# Reading a nanobody interface with a bacterial IIB subunit

Target, the lactose/cellobiose-specific IIB subunit of a bacterial phosphotransferase system: MIKILLACNAGMSTSLLVNKMKKVAAEHKLEADIKAVPEIQAPSHFNDINILLLGPQIKFLENKMIELADGRFPVVTINTQKYGMMDGLGVLKDAILAIKEFKKANAQ

Starting nanobody: DVQLVESGGGLVQAGGSLRLSCAASGFTISDYDVYWGRQAPGKGREWVSDIDLESGDTYYASSVKGRFTISRDNAKNTLYLQMNNLKPEDTALYYCVKTSRTTRGFSIRVWGQGTQVTVSS

Modelled complex:
């Protein structure tokens, strides 16, 4: 089970993106738990996720979130073009690859 | 090869000022996202401030906004943190962090050993 958390400022666009990602995961039989929360609530999930995705509108919080994550999982700001296009497949693929690369980088 | 050396910490009375320096070697500071963090005794790490690479816009934690000013000198390959109106709650080990963004968009961190700031009441 891959646990993906999206943090956002409040907005309809993030809910639509999450729904598209869930549809793609189901179509590919990928076991994924995908949810979005307002950024202020994100830290309460940091013991139970494999990746934090940031909406591009809150990119300025990336270093804050990296410090709070404390090396437990990758923090990635969603590509602005993919976010604007609601590219559920692209965002999901990027998330999976980031998890894989993060595990390799931290395997010591 | 890559190294960050913080300096300028010390003991200061509340209301005082300090200027911290983060000297970078082994890389060009203007090419990477480098930021200030701090860790108070017995507490977790806290992001303090950064500068956006492209725009030069500065960002601050709410606890320090209006009192701290981040800047950099590319000729000296050095990041600075001017800290004014210091409070006892600013007491912490202050460190800078270089981030290298991977092709998958997450960052690998390199950080220095830090410089201690102690603010007496």
């Amino acid at each position: 089970m891959i646990k993906i958390l999206l943090a956002c400022n409040a907005g309809m666009s993030t809910s639509l993106l999450v729904n598209k990602m869930k549809k793609v995961a189901a179509e590919h039989k990928l076991e994924a738990d995908i949810k979005a929360v307002p950024e202020i609530q994100a830290p309460s999930h940091f013991n139970d996720i494999n990746i934090l995705l940031l909406g591009p509108q809150i990119k300025f919080l990336e270093n804050k979130m990296i410090e709070l994550a404390d090396g437990r999982f990758p923090v990635v700001t969603i590509n602005t073009q993919k976010y604007g296009m609601m590219d559920g497949l692209g965002v999901l693929k990027d998330a999976i690859l980031a998890i894989k690369e993060f595990k390799k980088a931290n395997a010591q | 090869d890559v190294q960050l050396v913080e300096s300028g910490g010390g003991l200061v009375q509340a209301g005082g000022s300090l200027r911290l320096s983060c000297a970078a070697s082994g890389f060009t500071i203007s090419d990477y996202d480098v930021y200030w963090g701090r860790q108070a005794p017995g507490k977790g790490r806290e992001w303090v401030s950064d500068i956006d690479l492209e725009s030069g816009d500065t960002y601050y934690a709410s606890s320090v906004k209006g009192r701290f000013t981040i800047s950099r000198d590319n000729a000296k390959n050095t990041l600075y943190l001017q800290m004014n109106n210091l409070k006892p709650e600013d007491t912490a080990l202050y460190y800078c962090v270089k981030t290298s963004r991977t092709t998958r968009g997450f960052s690998i961190r390199v950080w220095g050993q830090g410089t201690q700031v102690t603010v007496s009441s």

The target site includes a largely polar helical stretch from Phe60 to Glu67 and a more hydrophobic patch around Pro74, Ala98 and Phe102, bordered by Glu101. Numbering is sequential along each chain, and swaps always belong to the nanobody. All structures and outcomes here are computed, and nothing is measured.

Each variant is made from, and compared with, the running best, initially the starting nanobody.

## Variant 1

Problem: In CDR3, Arg104 and Phe106 lie against target Ala98 and Glu101, while Arg109 forms a salt bridge with target Glu67. What do Arg104Gly, Phe106Pro and Arg109Ala do?

Solution: They are predicted to impair binding greatly, leaving no reliable pose. Removing so much side-chain surface probably costs both packing and charge pairing.

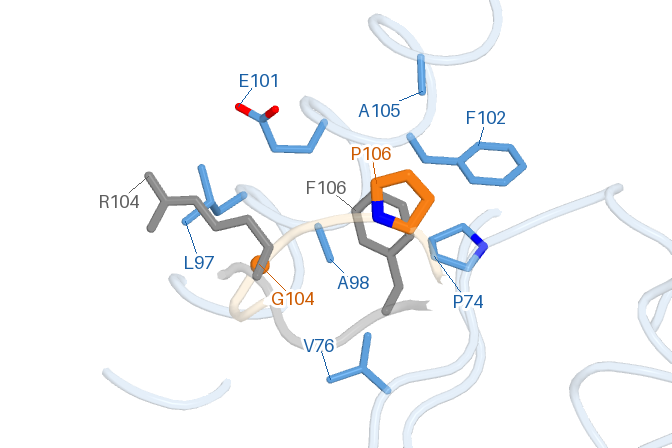
Phe106Pro and Arg104Gly near target Pro74, Glu101 and Phe102, with old side chains gray, new ones orange and target residues blue. Each close-up shows one of several predicted models, with close polar atoms joined by dashes; only those that persist from model to model count as bonds in the text.

## Variant 2

Problem: Arg101 pairs with target Glu62, Gly105 grazes target Val75 and Val76, and Phe106 covers the hydrophobic patch. How do Arg101Lys, Gly105Val and Phe106Glu fare?

Solution: This set is predicted to impair binding, and its placement is uncertain. A carboxylate likely suits that patch poorly.

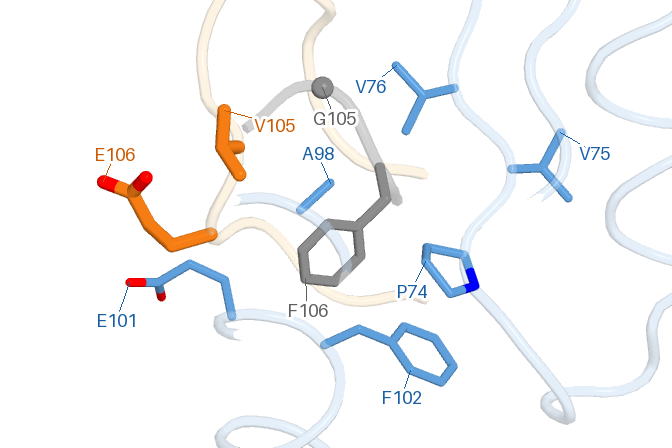
Phe106Glu and Gly105Val, overlaid on the earlier pose, near target Pro74, Val76 and Phe102.

## Variant 3

Problem: Asp33 (CDR1) and Thr99 (CDR3) brush target Asn63, while Tyr59 (CDR2) rests on target Phe60. What follows from Asp33Asn, Tyr59Val and Thr99Ser?

Solution: Together they are predicted to impair binding sharply. No dependable pose emerges, but valine may be too short to reach target Phe60.

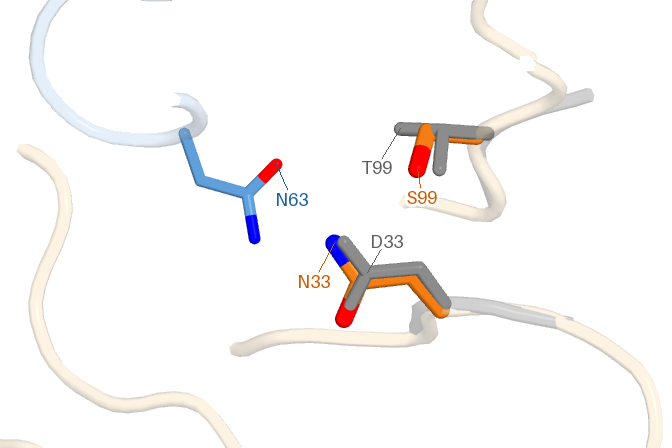
Asp33Asn and Thr99Ser, overlaid on the earlier pose, near target Asn63.

## Variant 4

Problem: Target Glu67 hydrogen-bonds to Tyr35 in CDR1, pairs with Arg109 and lightly meets Val97 in CDR3. What about Tyr35Glu, Val97Lys and Arg109Ile?

Solution: The swaps are predicted to impair binding severely, with no settled pose. Target Glu67 would plausibly lose partners and face a like charge.

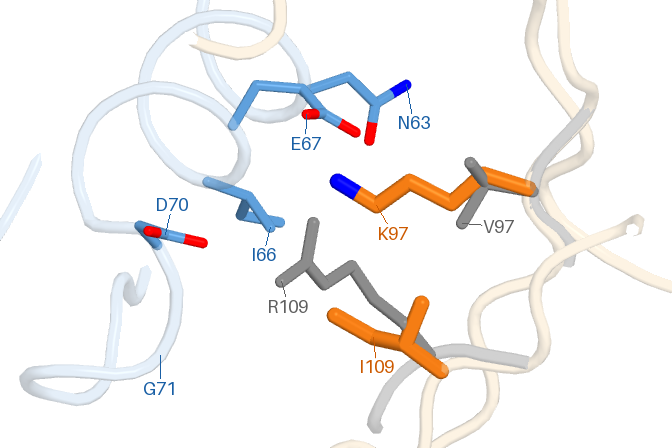
Arg109Ile and Val97Lys, overlaid on the earlier pose, near target Ile66 and Glu67.

## Variant 5

Problem: Asp33 and Gly105 only skim the target, whereas Arg109 engages target Ile66 and Glu67. What do Asp33Leu, Gly105Asn and Arg109Leu bring?

Solution: They are predicted to impair binding greatly, and the contacts are unresolved. Leucine cannot form arginine's salt bridge, which may contribute.

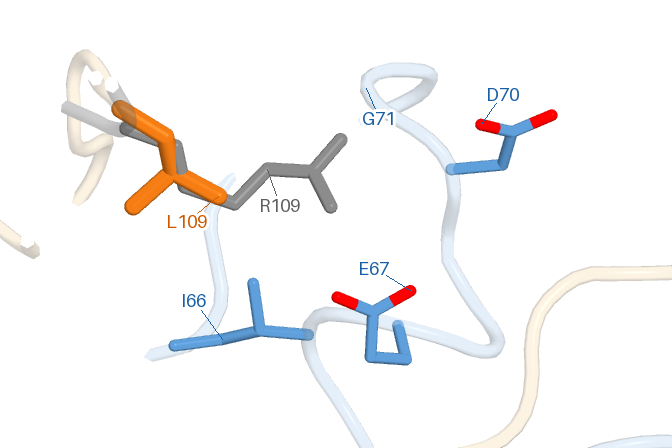
Arg109Leu, overlaid on the earlier pose, near target Ile66 and Glu67.

## Variant 6

Problem: Tyr35 sits against target Asn63 and Glu67, and Arg104 against target Leu97, Ala98 and Glu101. How do Tyr35Leu and Arg104Lys fare?

Solution: The pair is predicted to impair binding sharply, without a trustworthy pose. Losing tyrosine's ring and hydrogen-bonding hydroxyl is one possible cause.

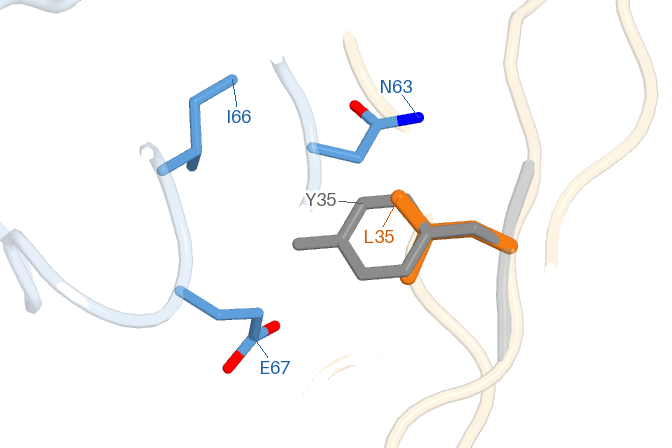
Tyr35Leu, overlaid on the earlier pose, near target Asn63 and Glu67.

## Variant 7

Problem: In CDR3, Thr103 makes no lasting contact, and Ser107 just reaches target Glu62 and Ile66. What follows from Thr103Pro and Ser107Lys?

Solution: The pair is predicted to improve binding greatly, and both swaps enter the running best. Lys107 forms a salt bridge with target Glu62, hydrogen-bonds to target Asn63 and lies along target Ile66. Its long hydrocarbon stem and charged tip seem well matched to this mixed surface.

Pro103 has no steady contact but may stiffen the loop, so credit cannot be divided. Framework Arg45 trades its salt bridge with target Asp70 for packing against target Glu67.

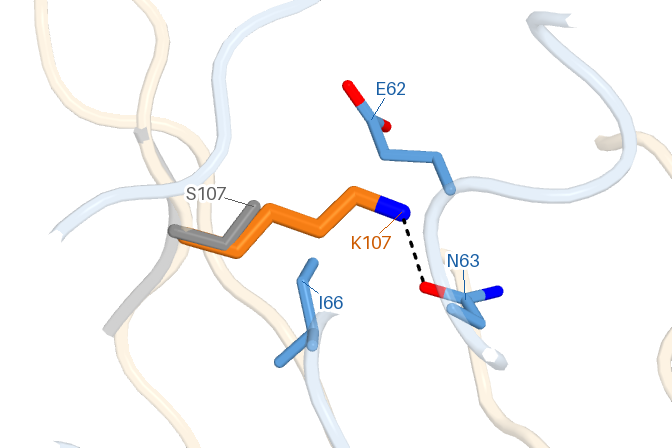
Ser107Lys near target Glu62, Asn63 and Ile66.

## Variant 8

Problem: Phe106 occupies the hydrophobic patch, and Arg109 pairs with target Glu67. What about Phe106Tyr and Arg109Phe?

Solution: These swaps are predicted to impair binding severely, leaving the pose uncertain. The lost positive charge or a poorly accommodated hydroxyl could be responsible.

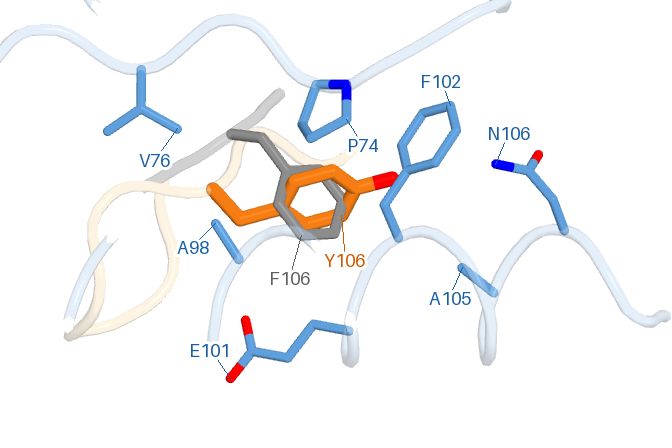
Phe106Tyr near target Pro74, Ala98 and Phe102.

## Variant 9

Problem: In CDR2, Asp50 hydrogen-bonds to target Asn63, and Tyr59 meets target Phe60. What do Asp50Tyr and Tyr59Trp do?

Solution: They are predicted to impair binding greatly. No reliable pose remains, perhaps because larger rings crowd the target helix.

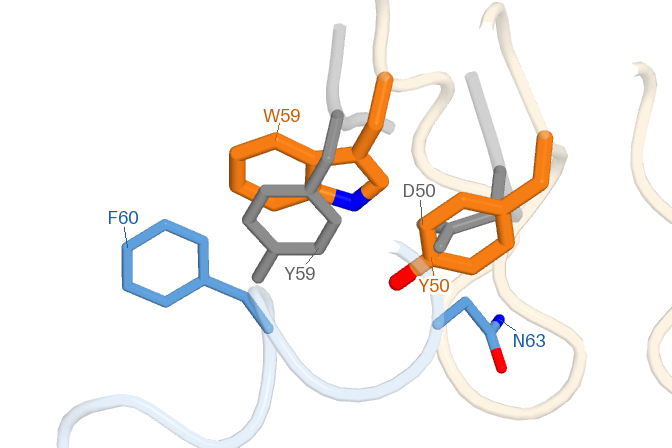
Asp50Tyr and Tyr59Trp near target Phe60 and Asn63.

## Variant 10

Problem: Tyr59 leans on target Phe60, and Gly105 skims target Val75 and Val76. How do Tyr59Val and Gly105Leu fare?

Solution: This combination is predicted to impair binding sharply, with no clear placement. Valine removes an aromatic surface, and leucine may not fit where glycine does.

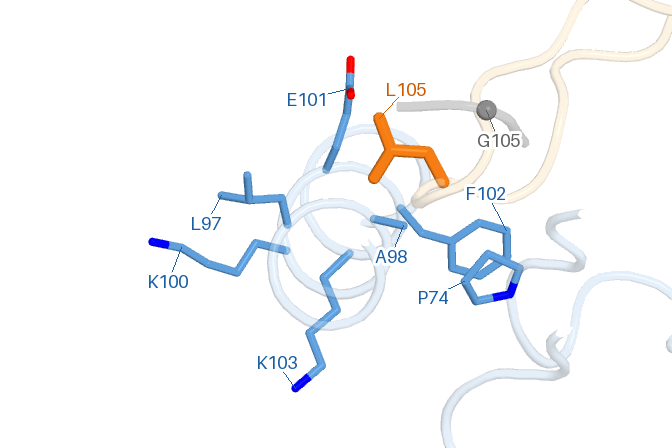
Gly105Leu, overlaid on the earlier pose, near target Pro74, Ala98 and Glu101.

## Variant 11

Problem: Tyr59 contacts target Phe60, Arg104 the target helix around Ala98, and Arg109 target Ile66 and Glu67. What follows from Tyr59Phe, Arg104Lys and Arg109Ala?

Solution: The trio is predicted to impair binding greatly. Lys104 keeps the packing, but Phe59 loses steady contact and Ala109 only grazes target Ile66. Nanobody Arg45 regains target Asp70 and Trp111 hydrogen-bonds to target Glu67, apparently too little to offset the lost packing and Arg109 salt bridge.

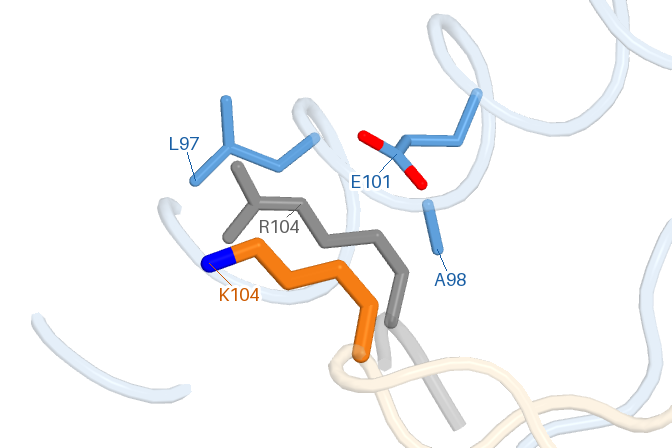
Arg104Lys near target Leu97, Ala98 and Glu101.

## Variant 12

Problem: Asp50 bonds to target Asn63, CDR3's Thr102 has no regular partner, and Phe106 covers the hydrophobic patch. What about Asp50Leu, Thr102Arg and Phe106Tyr?

Solution: They are predicted to impair binding severely, and no pose is dependable. Leucine's inability to replace the aspartate's hydrogen bond may contribute.

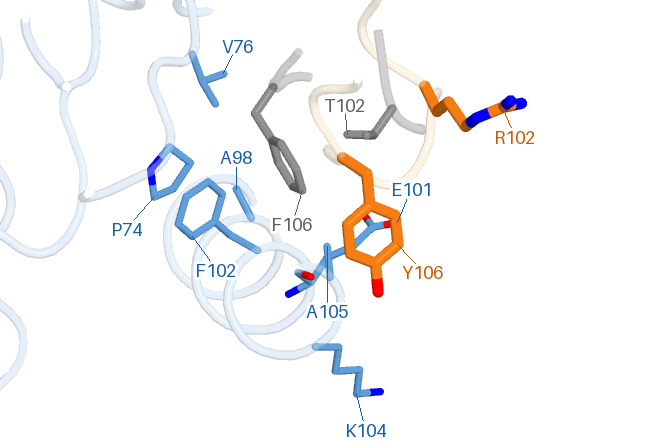
Phe106Tyr and Thr102Arg, overlaid on the earlier pose, near target Pro74, Glu101 and Phe102.

## Variant 13

Problem: Thr99 brushes target Asn63, Pro103 has no steady contact, and Arg104 lies over target Leu97, Ala98 and Glu101. What do Thr99Arg, Pro103Ser and Arg104Thr bring?

Solution: This set is predicted to impair binding greatly. With the pose unresolved, crowding at position 99 and a looser loop are only guesses.

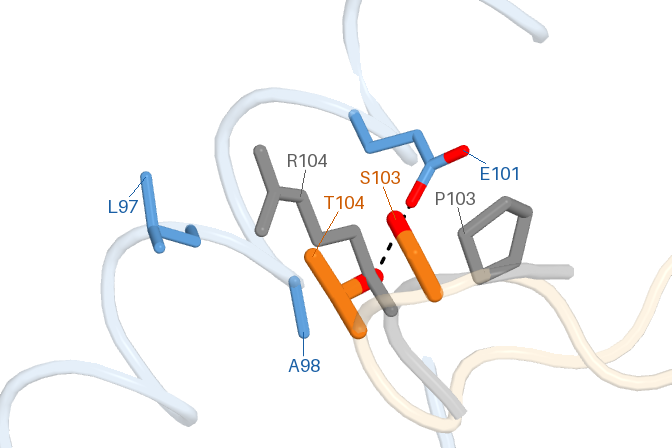
Arg104Thr and Pro103Ser near target Leu97, Ala98 and Glu101.

## Variant 14

Problem: Arg104 rests around target Ala98, Gly105 grazes target Val76, and Arg109 pairs with target Glu67. How do Arg104Gly, Gly105Tyr and Arg109Lys fare?

Solution: Together they are predicted to impair binding sharply, giving no credible pose. Tyrosine may overfill glycine's space, and lysine may miss arginine's geometry despite sharing its charge.

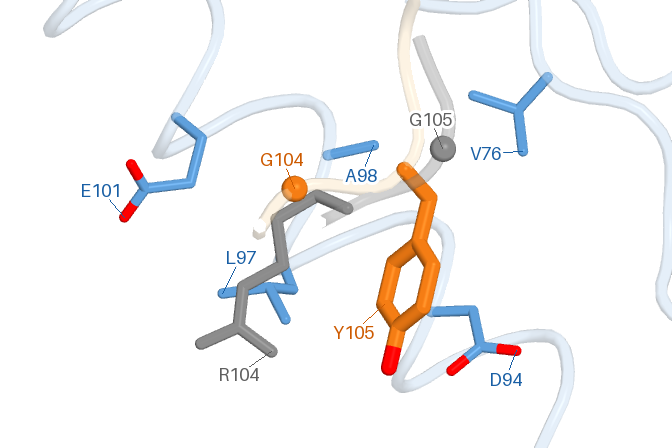
Arg104Gly and Gly105Tyr near target Val76, Ala98 and Glu101.

## Variant 15

Problem: Thr102 lacks a steady partner, Arg104 meets target Leu97, Ala98 and Glu101, and Lys107 engages target Glu62, Asn63 and Ile66. What follows from Thr102Gly, Arg104Tyr and Lys107Gln?

Solution: The swaps are predicted to impair binding greatly. Gly102 stays unengaged and Tyr104 preserves the packing, while nanobody Arg45 leaves target Glu67. Gln107 still touches target Ile66, but loses target Asn63 and offers target Glu62 only a hydrogen bond, suggesting that lysine's charge matters.

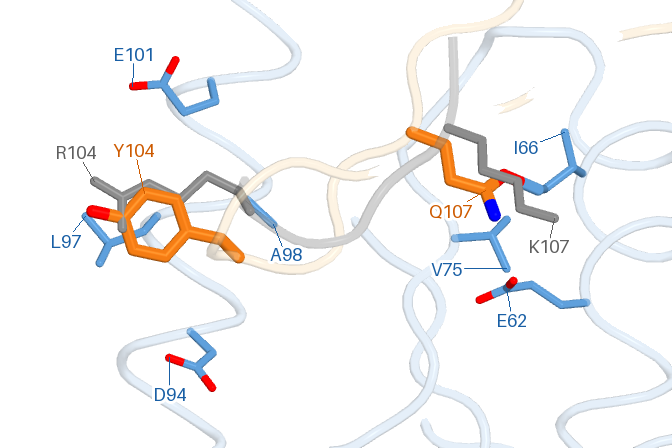
Arg104Tyr and Lys107Gln near target Glu62, Ile66, Ala98 and Glu101.

## Variant 16

Problem: Glu54 in CDR2 has no lasting contact, Arg104 lies around target Ala98, and Phe106 meets target Pro74, Ala98, Glu101 and Phe102. What do Glu54Asp, Arg104Gly and Phe106Trp do?

Solution: They are predicted to improve binding, and all join the running best. Trp106 keeps the old contacts, reaches target Ala105 and hydrogen-bonds to target Glu101. That glutamate also bonds to nanobody Thr102 and the Gly104 backbone, while Asp54 remains unengaged.

Tryptophan's broad ring and NH group plausibly suit a hydrophobic patch with an acidic rim, and glycine may let the loop settle closer. No swap is tested alone.

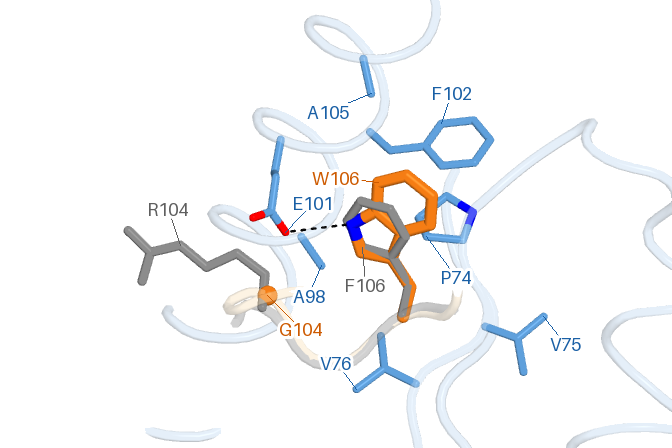
Phe106Trp and Arg104Gly near target Pro74, Glu101, Phe102 and Ala105.

## Variant 17

Problem: Asp33 now hydrogen-bonds to target Asn63, the Gly104 backbone bonds to target Glu101, and Lys107 pairs with target Glu62. What about Asp33Thr, Gly104Arg and Lys107Arg?

Solution: The trio is predicted to impair binding severely, leaving no reliable pose. The polar contacts may depend on precise shape as well as charge.

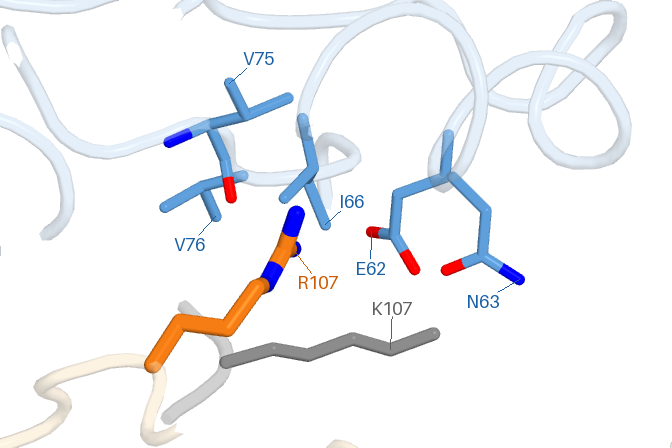
Lys107Arg, overlaid on the earlier pose, near target Glu62, Asn63 and Ile66.

## What this target wants

Variant 16 is the overall best and is predicted to improve binding greatly over the start. It carries Glu54Asp, Thr103Pro, Arg104Gly, Phe106Trp and Ser107Lys.

Final nanobody: DVQLVESGGGLVQAGGSLRLSCAASGFTISDYDVYWGRQAPGKGREWVSDIDLDSGDTYYASSVKGRFTISRDNAKNTLYLQMNNLKPEDTALYYCVKTSRTPGGWKIRVWGQGTQVTVSS

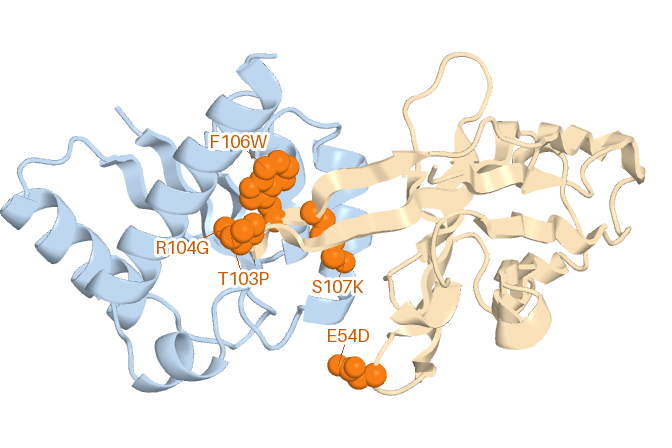
The final complex, with the target pale blue, the nanobody pale orange and side chains that differ from the start as orange spheres.

Along the polar helix, the predictions favor positive side chains: nanobody Arg101 and Lys107 for target Glu62, and Arg109 for target Glu67. The best model also retains hydrogen-bond partners, Asp33 and Asp50 for target Asn63 and Tyr35 and Tyr95 for target Glu67, with aromatic packing from nanobody Trp47 and Tyr59. At the hydrophobic patch, the predictions favor Trp106, preceded by a compact Pro103, Gly104 and Gly105 segment that lies against target Glu101.

They disfavor combinations that replace nanobody Arg109, Tyr35, Tyr59, Asp33 or Asp50, enlarge Gly105, or put proline, glutamate or tyrosine at position 106. Because the swaps come in groups, each single-position preference remains an inference.